# Sequence changes in a minibinder designed against a CagY repeat protein

The target is a CagY family CD-EC repeat-containing protein from *Helicobacter pylori*.

Target sequence: KECEKLLTPEARKLLEEAKESVKAYKDCVSRARNEKEKQECEKLLTPEARKLLEESKKSVKAYLDCVSKAKNEAERKECEKLLTPEARKLLEESKKSVKAYLDCVSKAKNEAERKECEKLLTPEARKLLENQALDCLKNAKTDEERKE

Starting minibinder sequence: SDEDLFELAAEALREIMKEIARKNGVSDEEVDRIIESMRELRRELEASGLSPREVILRSEVAALLQFDAALRRAQQ

Predicted complex (target, then binder):
Amino acid sequence: KECEKLLTPEARKLLEEAKESVKAYKDCVSRARNEKEKQECEKLLTPEARKLLEESKKSVKAYLDCVSKAKNEAERKECEKLLTPEARKLLEESKKSVKAYLDCVSKAKNEAERKECEKLLTPEARKLLENQALDCLKNAKTDEERKE
Amino acid sequence: SDEDLFELAAEALREIMKEIARKNGVSDEEVDRIIESMRELRRELEASGLSPREVILRSEVAALLQFDAALRRAQQ
């Protein structure tokens, strides 16, 4: 992503060719009837399109590997340096959104005030909380099974 | 097009997450749920008029946050 800011004319041409290959890929996938046919469509991607995807994957994989090994919040915070600047910014904004929401809820005196707190949630933060609620229900079901 | 870029990114992320999940006690089912959540968010963001690039970026960040939460639960 940072390399896009330094693109030469040749690099811009390669990027445009990569975008064209993604369009061909999309048309191929739309006609695909099964997973095997979708996999064959991947051959339409230019080496540049595959390379761009691989570079994005490298950043995300490094981040997820790092947090999977982190022992505390400080180490998790250091892992964020492996993300692109844009991803890091959004991730931090989402964390701030969750904290602001939880603080707002903790001070709310009634359901109307709690509902107003929802305006503090970014879409990403809302999905995080929704997923955590589902996992809480899953854990409660598991705890019930263990009580037997 | 932008829809195909989203699905390519989603599939790549799913592969990465399943690889790490297997090493860390996170189920394939949890990973698939996170990817489906990413697709749901995509639809919401598109309906609100966000650019395709912003849709992909925000959906990926949402998935990263959810996967980190899953890792924390598995590691206790």

All structures and binding outcomes described here come from computation, and none has been measured.

## 1. Positions 20 and 66

Changing isoleucine 20 to alanine and glutamine 66 to glutamate is computed to be unfavorable. In binder helix 1, Ile20 rests against target Leu64 and Asp65, whereas the shorter alanine only grazes that surface. Glu66, in helix 3, stays against target Leu128 and Asn131 and adds a hydrogen bond to the latter. Lost nonpolar contact may outweigh this gain, and the starting design remains the parent sequence.

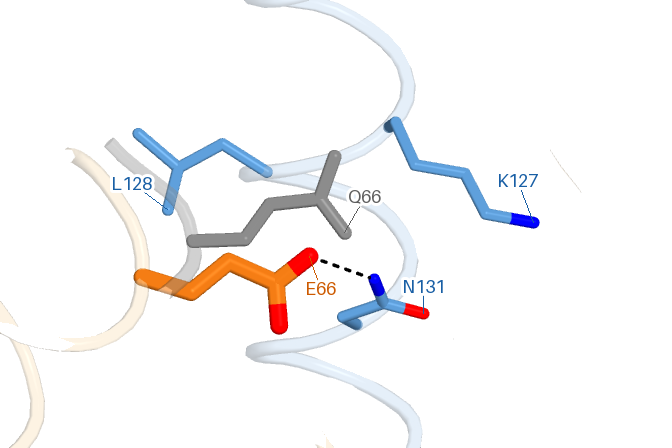
Glutamine 66 to glutamate near target Lys127, Leu128 and Asn131, with the old side chain gray, the new one orange and target residues blue. Throughout, dashed lines are the polar contacts of just the one model drawn; only those that persist from model to model count as bonds in the text.

## 2. Positions 1, 37 and 73

With serine 1 to phenylalanine, serine 37 to phenylalanine and arginine 73 to asparagine, predicted binding is far weaker, and no reliable complex emerges. Neither serine contributes much contact, but Arg73 in helix 3 forms a salt bridge with target Asp135. Losing that charge pair or adding two bulky rings could be responsible.

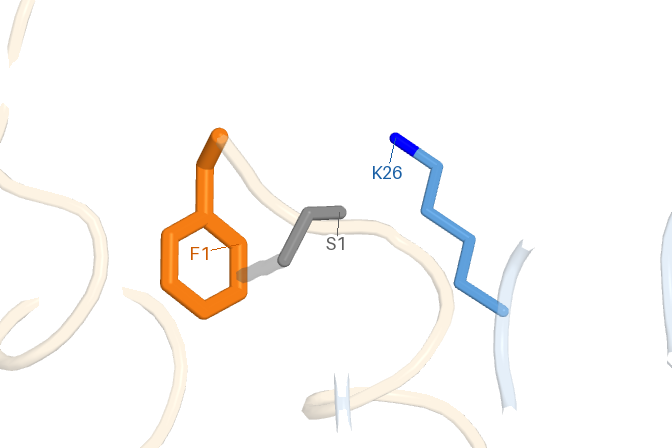
Serine 1 to phenylalanine near target Lys26, superposed on the parent pose.

## 3. Positions 27 and 30

Serine 27 to threonine and glutamate 30 to lysine leave computed binding about level. Loop position 27 makes no lasting target contact with either residue. In helix 2, Lys30 replaces a repulsion from target Asp135 with a salt bridge and hydrogen-bonds to target Asn131. The better charge match brings no evident benefit, and the parent sequence is kept.

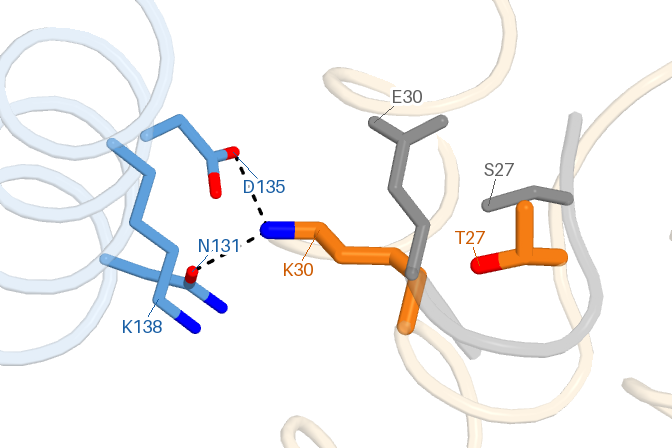
Glutamate 30 to lysine and serine 27 to threonine, with target Asn131, Asp135 and Lys138.

## 4. Positions 11 and 64

The variant carrying glutamate 11 to glutamine and leucine 64 to methionine scores above the parent sequence and replaces it. Binder Leu64, in helix 3, touches target Tyr63 and Leu64. Methionine keeps both contacts and also reaches target Val60 and Leu83, suggesting that its longer, flexible chain fills this nonpolar patch better. Gln11 only brushes target Tyr25, although its contribution cannot be separated.

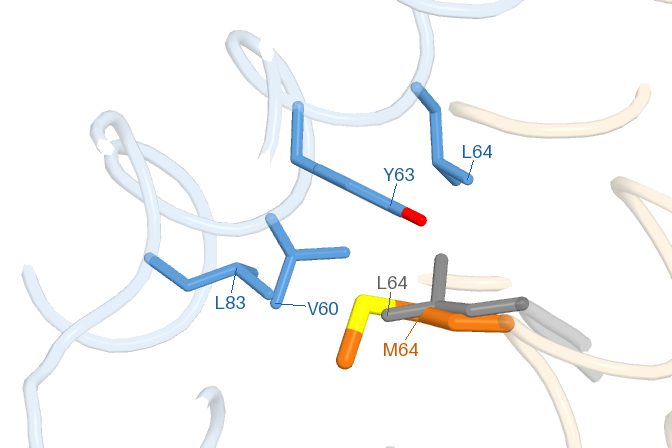
Leucine 64 to methionine among target Val60, Tyr63, Leu64 and Leu83.

## 5. Positions 8 and 45

Leucine 8 to glycine, together with leucine 45 to tyrosine, is predicted to be tolerated, without a gain that would displace the parent sequence. Glycine gives up most of the packing between helix 1 and target Val22, Tyr25 and Leu53. In helix 2, Tyr45 retains contact with target Pro123 and adds packing and a hydrogen bond with target Glu124. The two effects may cancel.

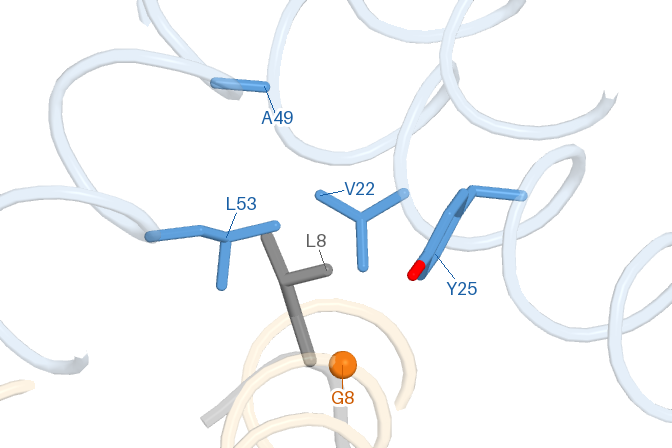
Leucine 8 to glycine beside target Val22, Tyr25, Ala49 and Leu53.

## 6. Positions 4, 15 and 17

When helix 1 receives aspartate 4 to leucine, glutamate 15 to aspartate and methionine 17 to glutamine, computed binding goes down sharply and the placement becomes uncertain. In the parent sequence, Asp4 touches target Lys23, Glu15 lies near the similarly charged target Glu35, and Met17 skims target Leu64. These modest contacts do not explain so large a loss.

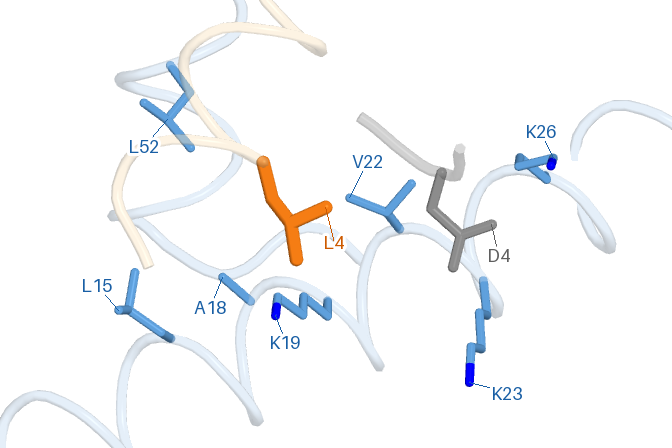
Aspartate 4 to leucine near target Val22, Lys23 and Lys26, superposed on the parent pose.

## 7. Positions 8 and 65

Leucine 8 to alanine with leucine 65 to aspartate gives weaker predicted binding. Ala8 loses the leucine's steady target contacts. In helix 3, Leu65 lies against target Leu91, Lys95 and Leu128, while aspartate loses the lysine and sets a charge between the leucines. Since even glycine at position 8 is tolerated in variant 5, albeit alongside another change, Asp65 is the likelier cause.

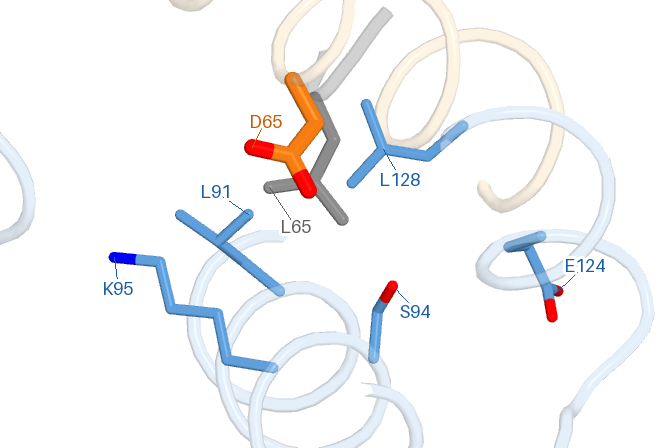
Leucine 65 to aspartate near target Leu91, Lys95 and Leu128.

## 8. Positions 16 and 37

Computed binding is essentially unchanged by isoleucine 16 to glutamate and serine 37 to glutamine, so the parent sequence stands. Ile16, in helix 1, lies along target Lys57 and Lys61. Glutamate loses the first contact but forms a salt bridge with Lys61, apparently an even exchange, since lysine offers both a nonpolar stem and a charged tip. Gln37 remains marginal to the interface.

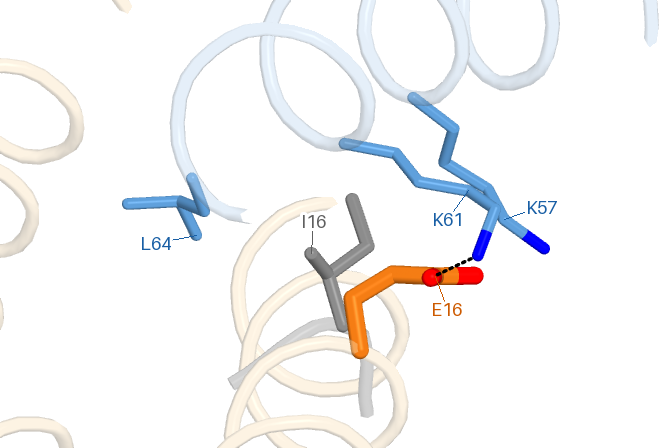
Isoleucine 16 to glutamate near target Lys57, Lys61 and Leu64.

## 9. Positions 19, 58 and 73

The combination of glutamate 19 to phenylalanine, arginine 58 to glutamate and arginine 73 to asparagine is predicted to be severely damaging, leaving no dependable pose. Glu19 hardly engages the target, but the two helix 3 arginines pair with target Glu124 and Asp135. Both salt bridges would be lost, and Glu58 would face a like charge. Asn73 also occurs in variant 2, making it a suspect, though it is never tested alone.

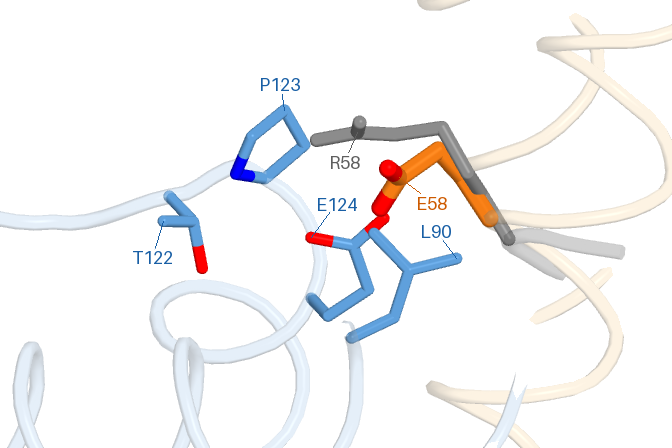
Arginine 58 to glutamate near target Leu90, Pro123 and Glu124, superposed on the parent pose.

## 10. Positions 40 and 44

A variant with glutamate 40 to tryptophan and glutamate 44 to glutamine scores far below the parent sequence and cannot be placed with confidence. These helix 2 glutamates form salt bridges with target Lys127 and Arg126, respectively. Neither replacement is charged, which suggests that this basic patch needs acidic partners, although the bulk of tryptophan may also interfere.

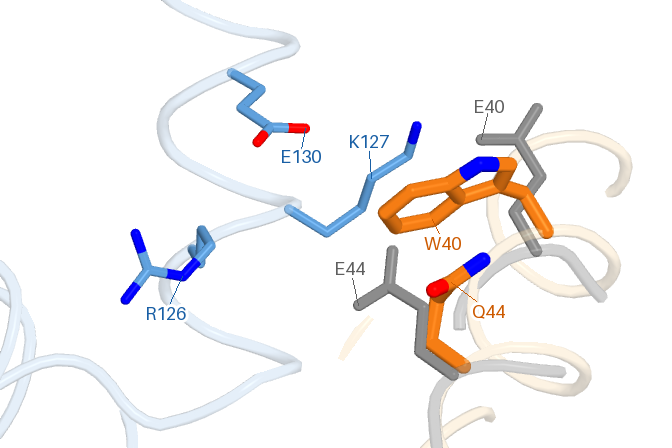
Glutamate 40 to tryptophan and glutamate 44 to glutamine, with target Arg126, Lys127 and Glu130.

## 11. Positions 61, 62 and 67

Valine 61 to alanine, alanine 62 to lysine and phenylalanine 67 to methionine are together computed to be highly unfavorable, and the binder's position is unresolved. In helix 3, Val61 sits against target Ala87, Leu90 and Leu91, Ala62 against target Glu124, and Phe67 against target Leu64. Shrinking the valine probably leaves a gap, while lysine may be too large for position 62 despite its complementary charge.

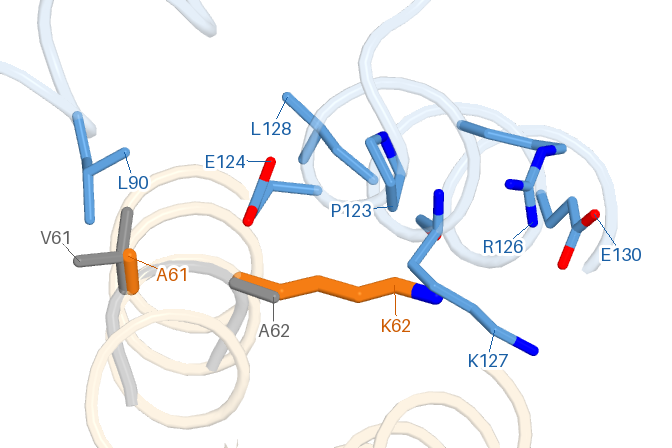
Valine 61 to alanine and alanine 62 to lysine near target Leu90, Glu124 and Leu128, superposed on the parent pose.

## 12. Positions 4, 41 and 62

With aspartate 4 to leucine, leucine 41 to serine and alanine 62 to glycine, computed binding goes down. Leu4 broadens its contact from target Lys23 to include Val22 and Lys26. In helix 2, however, Ser41 loses most of the leucine's packing against target Pro123 and Lys127, and the salt bridge from binder Glu44 to target Arg126 disappears. Gly62 scarcely reaches target Glu124. A loosened helix 2 is a plausible explanation.

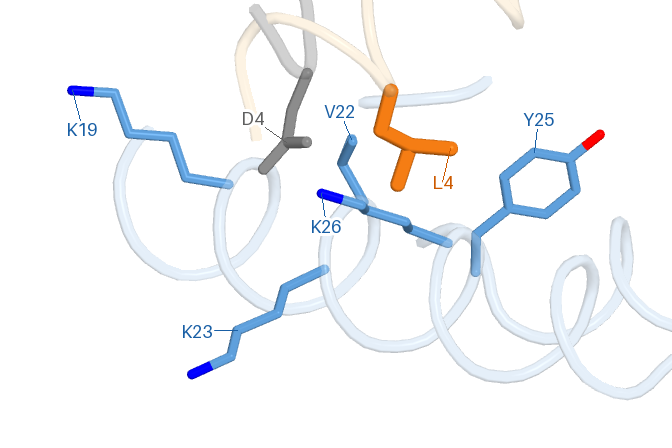
Aspartate 4 to leucine near target Val22, Lys23 and Lys26.

## 13. Positions 1 and 71

Predicted binding is weaker after serine 1 to threonine and leucine 71 to methionine. Thr1 gains a glancing contact with target Lys26, and Met71, in helix 3, meets target Ser68 just as leucine does. Binder Leu8 loses contact with target Val22, but these small differences offer no clear explanation.

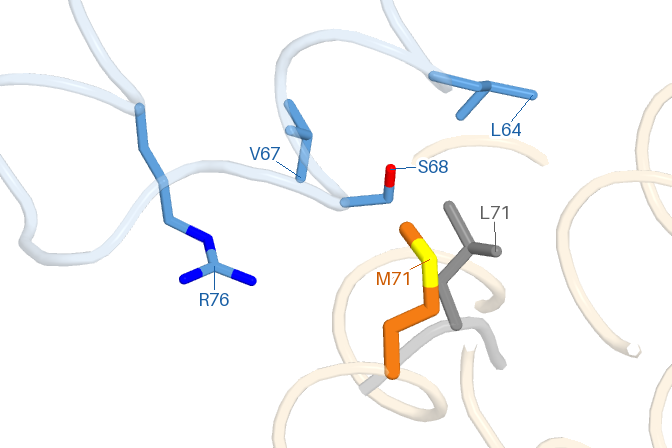
Leucine 71 to methionine near target Val67, Ser68 and Arg76.

## 14. Positions 5, 57 and 71

Changing leucine 5 to phenylalanine, leucine 57 to lysine and leucine 71 to tyrosine makes predicted binding much weaker, with no trustworthy arrangement of the chains. Leu57, in helix 3, covers target Glu86, Ala87 and Leu90. Lysine could pair with the glutamate but would probably suit the two nonpolar residues poorly. The new rings may also crowd the sites where Leu5 grazes target Leu52 and Leu71 meets target Ser68.

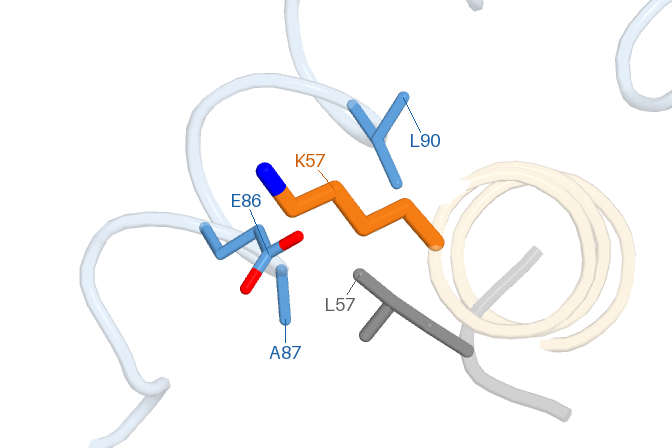
Leucine 57 to lysine near target Glu86, Ala87 and Leu90, superposed on the parent pose.

## 15. Positions 8, 20 and 65

Leucine 8 to glycine, isoleucine 20 to leucine and leucine 65 to glutamate are jointly predicted to be very damaging, and no convincing complex forms. Gly8 is tolerated in variant 5, and Leu20 preserves the nonpolar character facing target Leu64. Suspicion therefore falls on Glu65, which, like the earlier aspartate, would bring a charge against target Leu91 and Leu128.

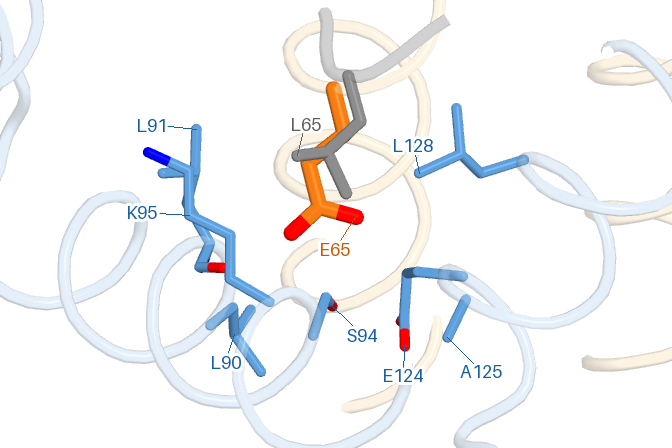
Leucine 65 to glutamate near target Leu91, Lys95 and Leu128, superposed on the parent pose.

## 16. Positions 12 and 62

Alanine 12 to glutamine with alanine 62 to glycine is predicted to be advantageous, and this variant becomes the parent sequence. In helix 1, Gln12 keeps contact with target Lys57 but loses target Leu53, while Gly62 largely withdraws from target Glu124. Elsewhere, binder Leu5 and Leu41 gain target Leu53 and Glu124, respectively, and binder Glu19 pairs with target Lys61. Binder Leu65 and Arg73 lose some packing. The benefit may reflect a resettling of the helices, as the changed residues' own contacts do not account for it.

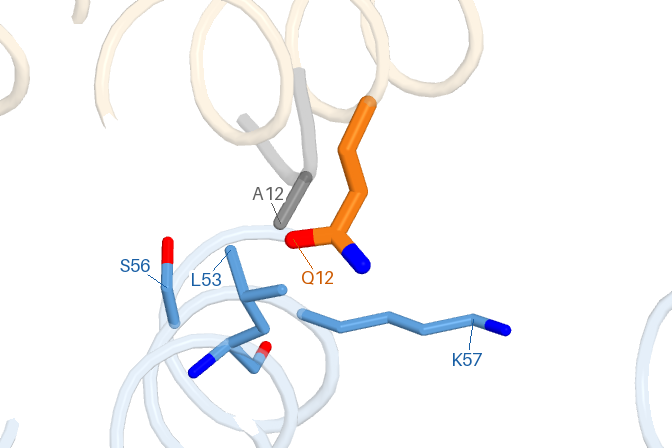
Alanine 12 to glutamine near target Leu53, Ser56 and Lys57.

## 17. Positions 4, 8 and 15

With aspartate 4 to leucine, leucine 8 to valine and glutamate 15 to aspartate, computed binding goes up, and all three helix 1 changes are carried forward. Whereas Asp4 only grazes target Val22, Leu4 nestles against target Ser21, Tyr25, Leu44 and Leu45. Val8 keeps target Tyr25 and Leu53 and exchanges Val22 for Glu42 and Leu45. Asp15 gains a salt bridge with target Lys38, despite lying near target Glu35.

Helix 1 appears to settle into a more extensive nonpolar contact. Leu4 and Asp15 also occur in variant 6, so that loss may stem from Gln17 or from the different surrounding sequence.

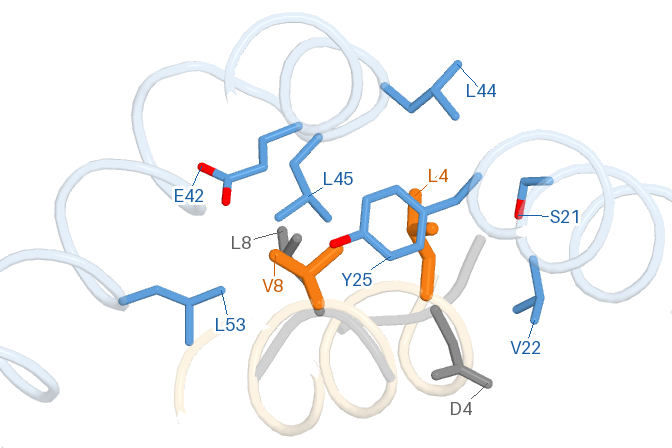
Leucine 8 to valine and aspartate 4 to leucine near target Tyr25, Leu44, Leu45 and Leu53, with the old binder superposed on the new pose.

## 18. Positions 57, 58 and 67

The variant combining leucine 57 to alanine, arginine 58 to threonine and phenylalanine 67 to methionine scores far below the parent sequence and has no well-defined binding position. Shortening residues 57 and 58 would uncover target Leu90 and remove the salt bridge to target Glu124, while Met67 alters the contact with target Leu64. Each position has already been changed in a variant with a large predicted loss, which suggests that this face of helix 3 is central.

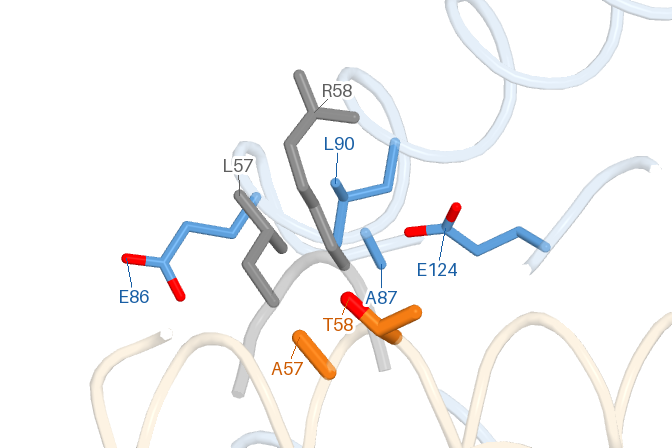
Arginine 58 to threonine and leucine 57 to alanine, with target Glu86, Ala87, Leu90 and Glu124.

## 19. Positions 54 and 75

Glutamate 54 to glutamine and glutamine 75 to arginine are computed to be neutral, and the parent sequence is retained. Position 54 has no persistent target contact in either form. At the end of helix 3, Arg75 trades a hydrogen bond to the backbone of target Ser68 for light contact with Ser68 and Ala70, implying that this bond contributes little.

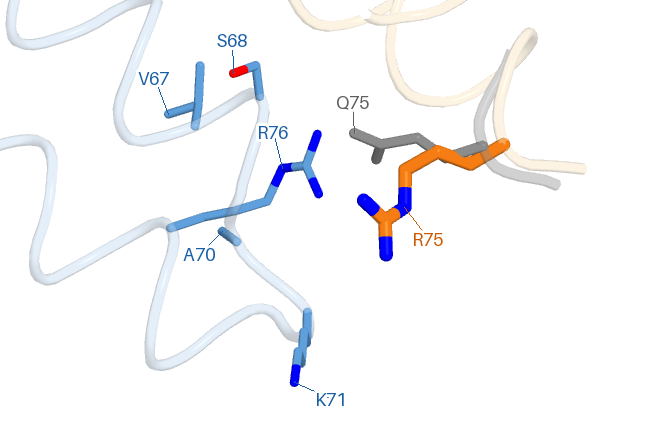
Glutamine 75 to arginine near target Ser68, Ala70 and Lys71.

## The resulting design

The best design is variant 17, which also inherits the changes of variants 4 and 16. Its predicted binding is far stronger than that of the starting design, and its interface is modelled with confidence.

Final sequence: SDELLFEVAAQQLRDIMKEIARKNGVSDEEVDRIIESMRELRRELEASGLSPREVILRSEVGAMLQFDAALRRAQQ

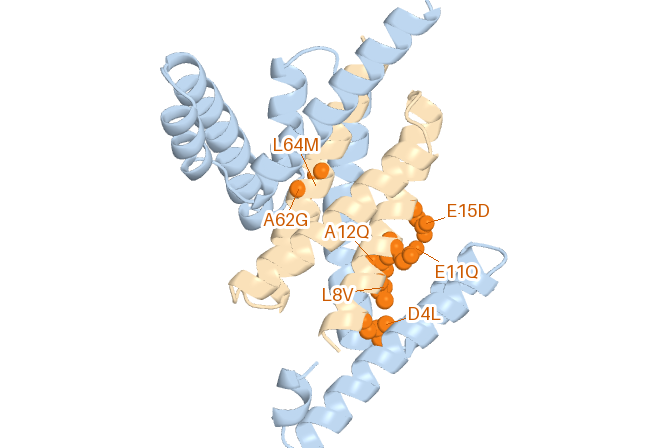
The complete complex, with the target pale blue, the binder pale orange and side chains that differ from the start as orange spheres.

## What the predictions favor

The predictions favor a nonpolar face on binder helix 3, with Leu57, Val61 and Leu65 covering target Ala87, Leu90 and Leu91, and Met64 and Phe67 meeting the patch around target Leu64. Helix 1 extends this surface through Leu4 and Val8 near target Tyr25 and Leu45, and through Ile20. Helix 2 contributes Leu41 against target Pro123. The best design also has glutamine at positions 11 and 12 and glycine at 62, though their separate effects are unknown.

Complementary charges border these contacts: binder Glu40 and Glu44 face target Lys127 and Arg126, and binder Arg58 and Arg73 face target Glu124 and Asp135. New salt bridges at positions 16 and 30 bring no clear predicted gain.

Because the changes come in groups, individual assignments remain inferences. Taken together, the predictions argue against an acidic residue at 65, a lysine at 57 or 62, smaller side chains at 20, 41, 57 or 61, and removal of the charges at 40, 44, 58 and 73.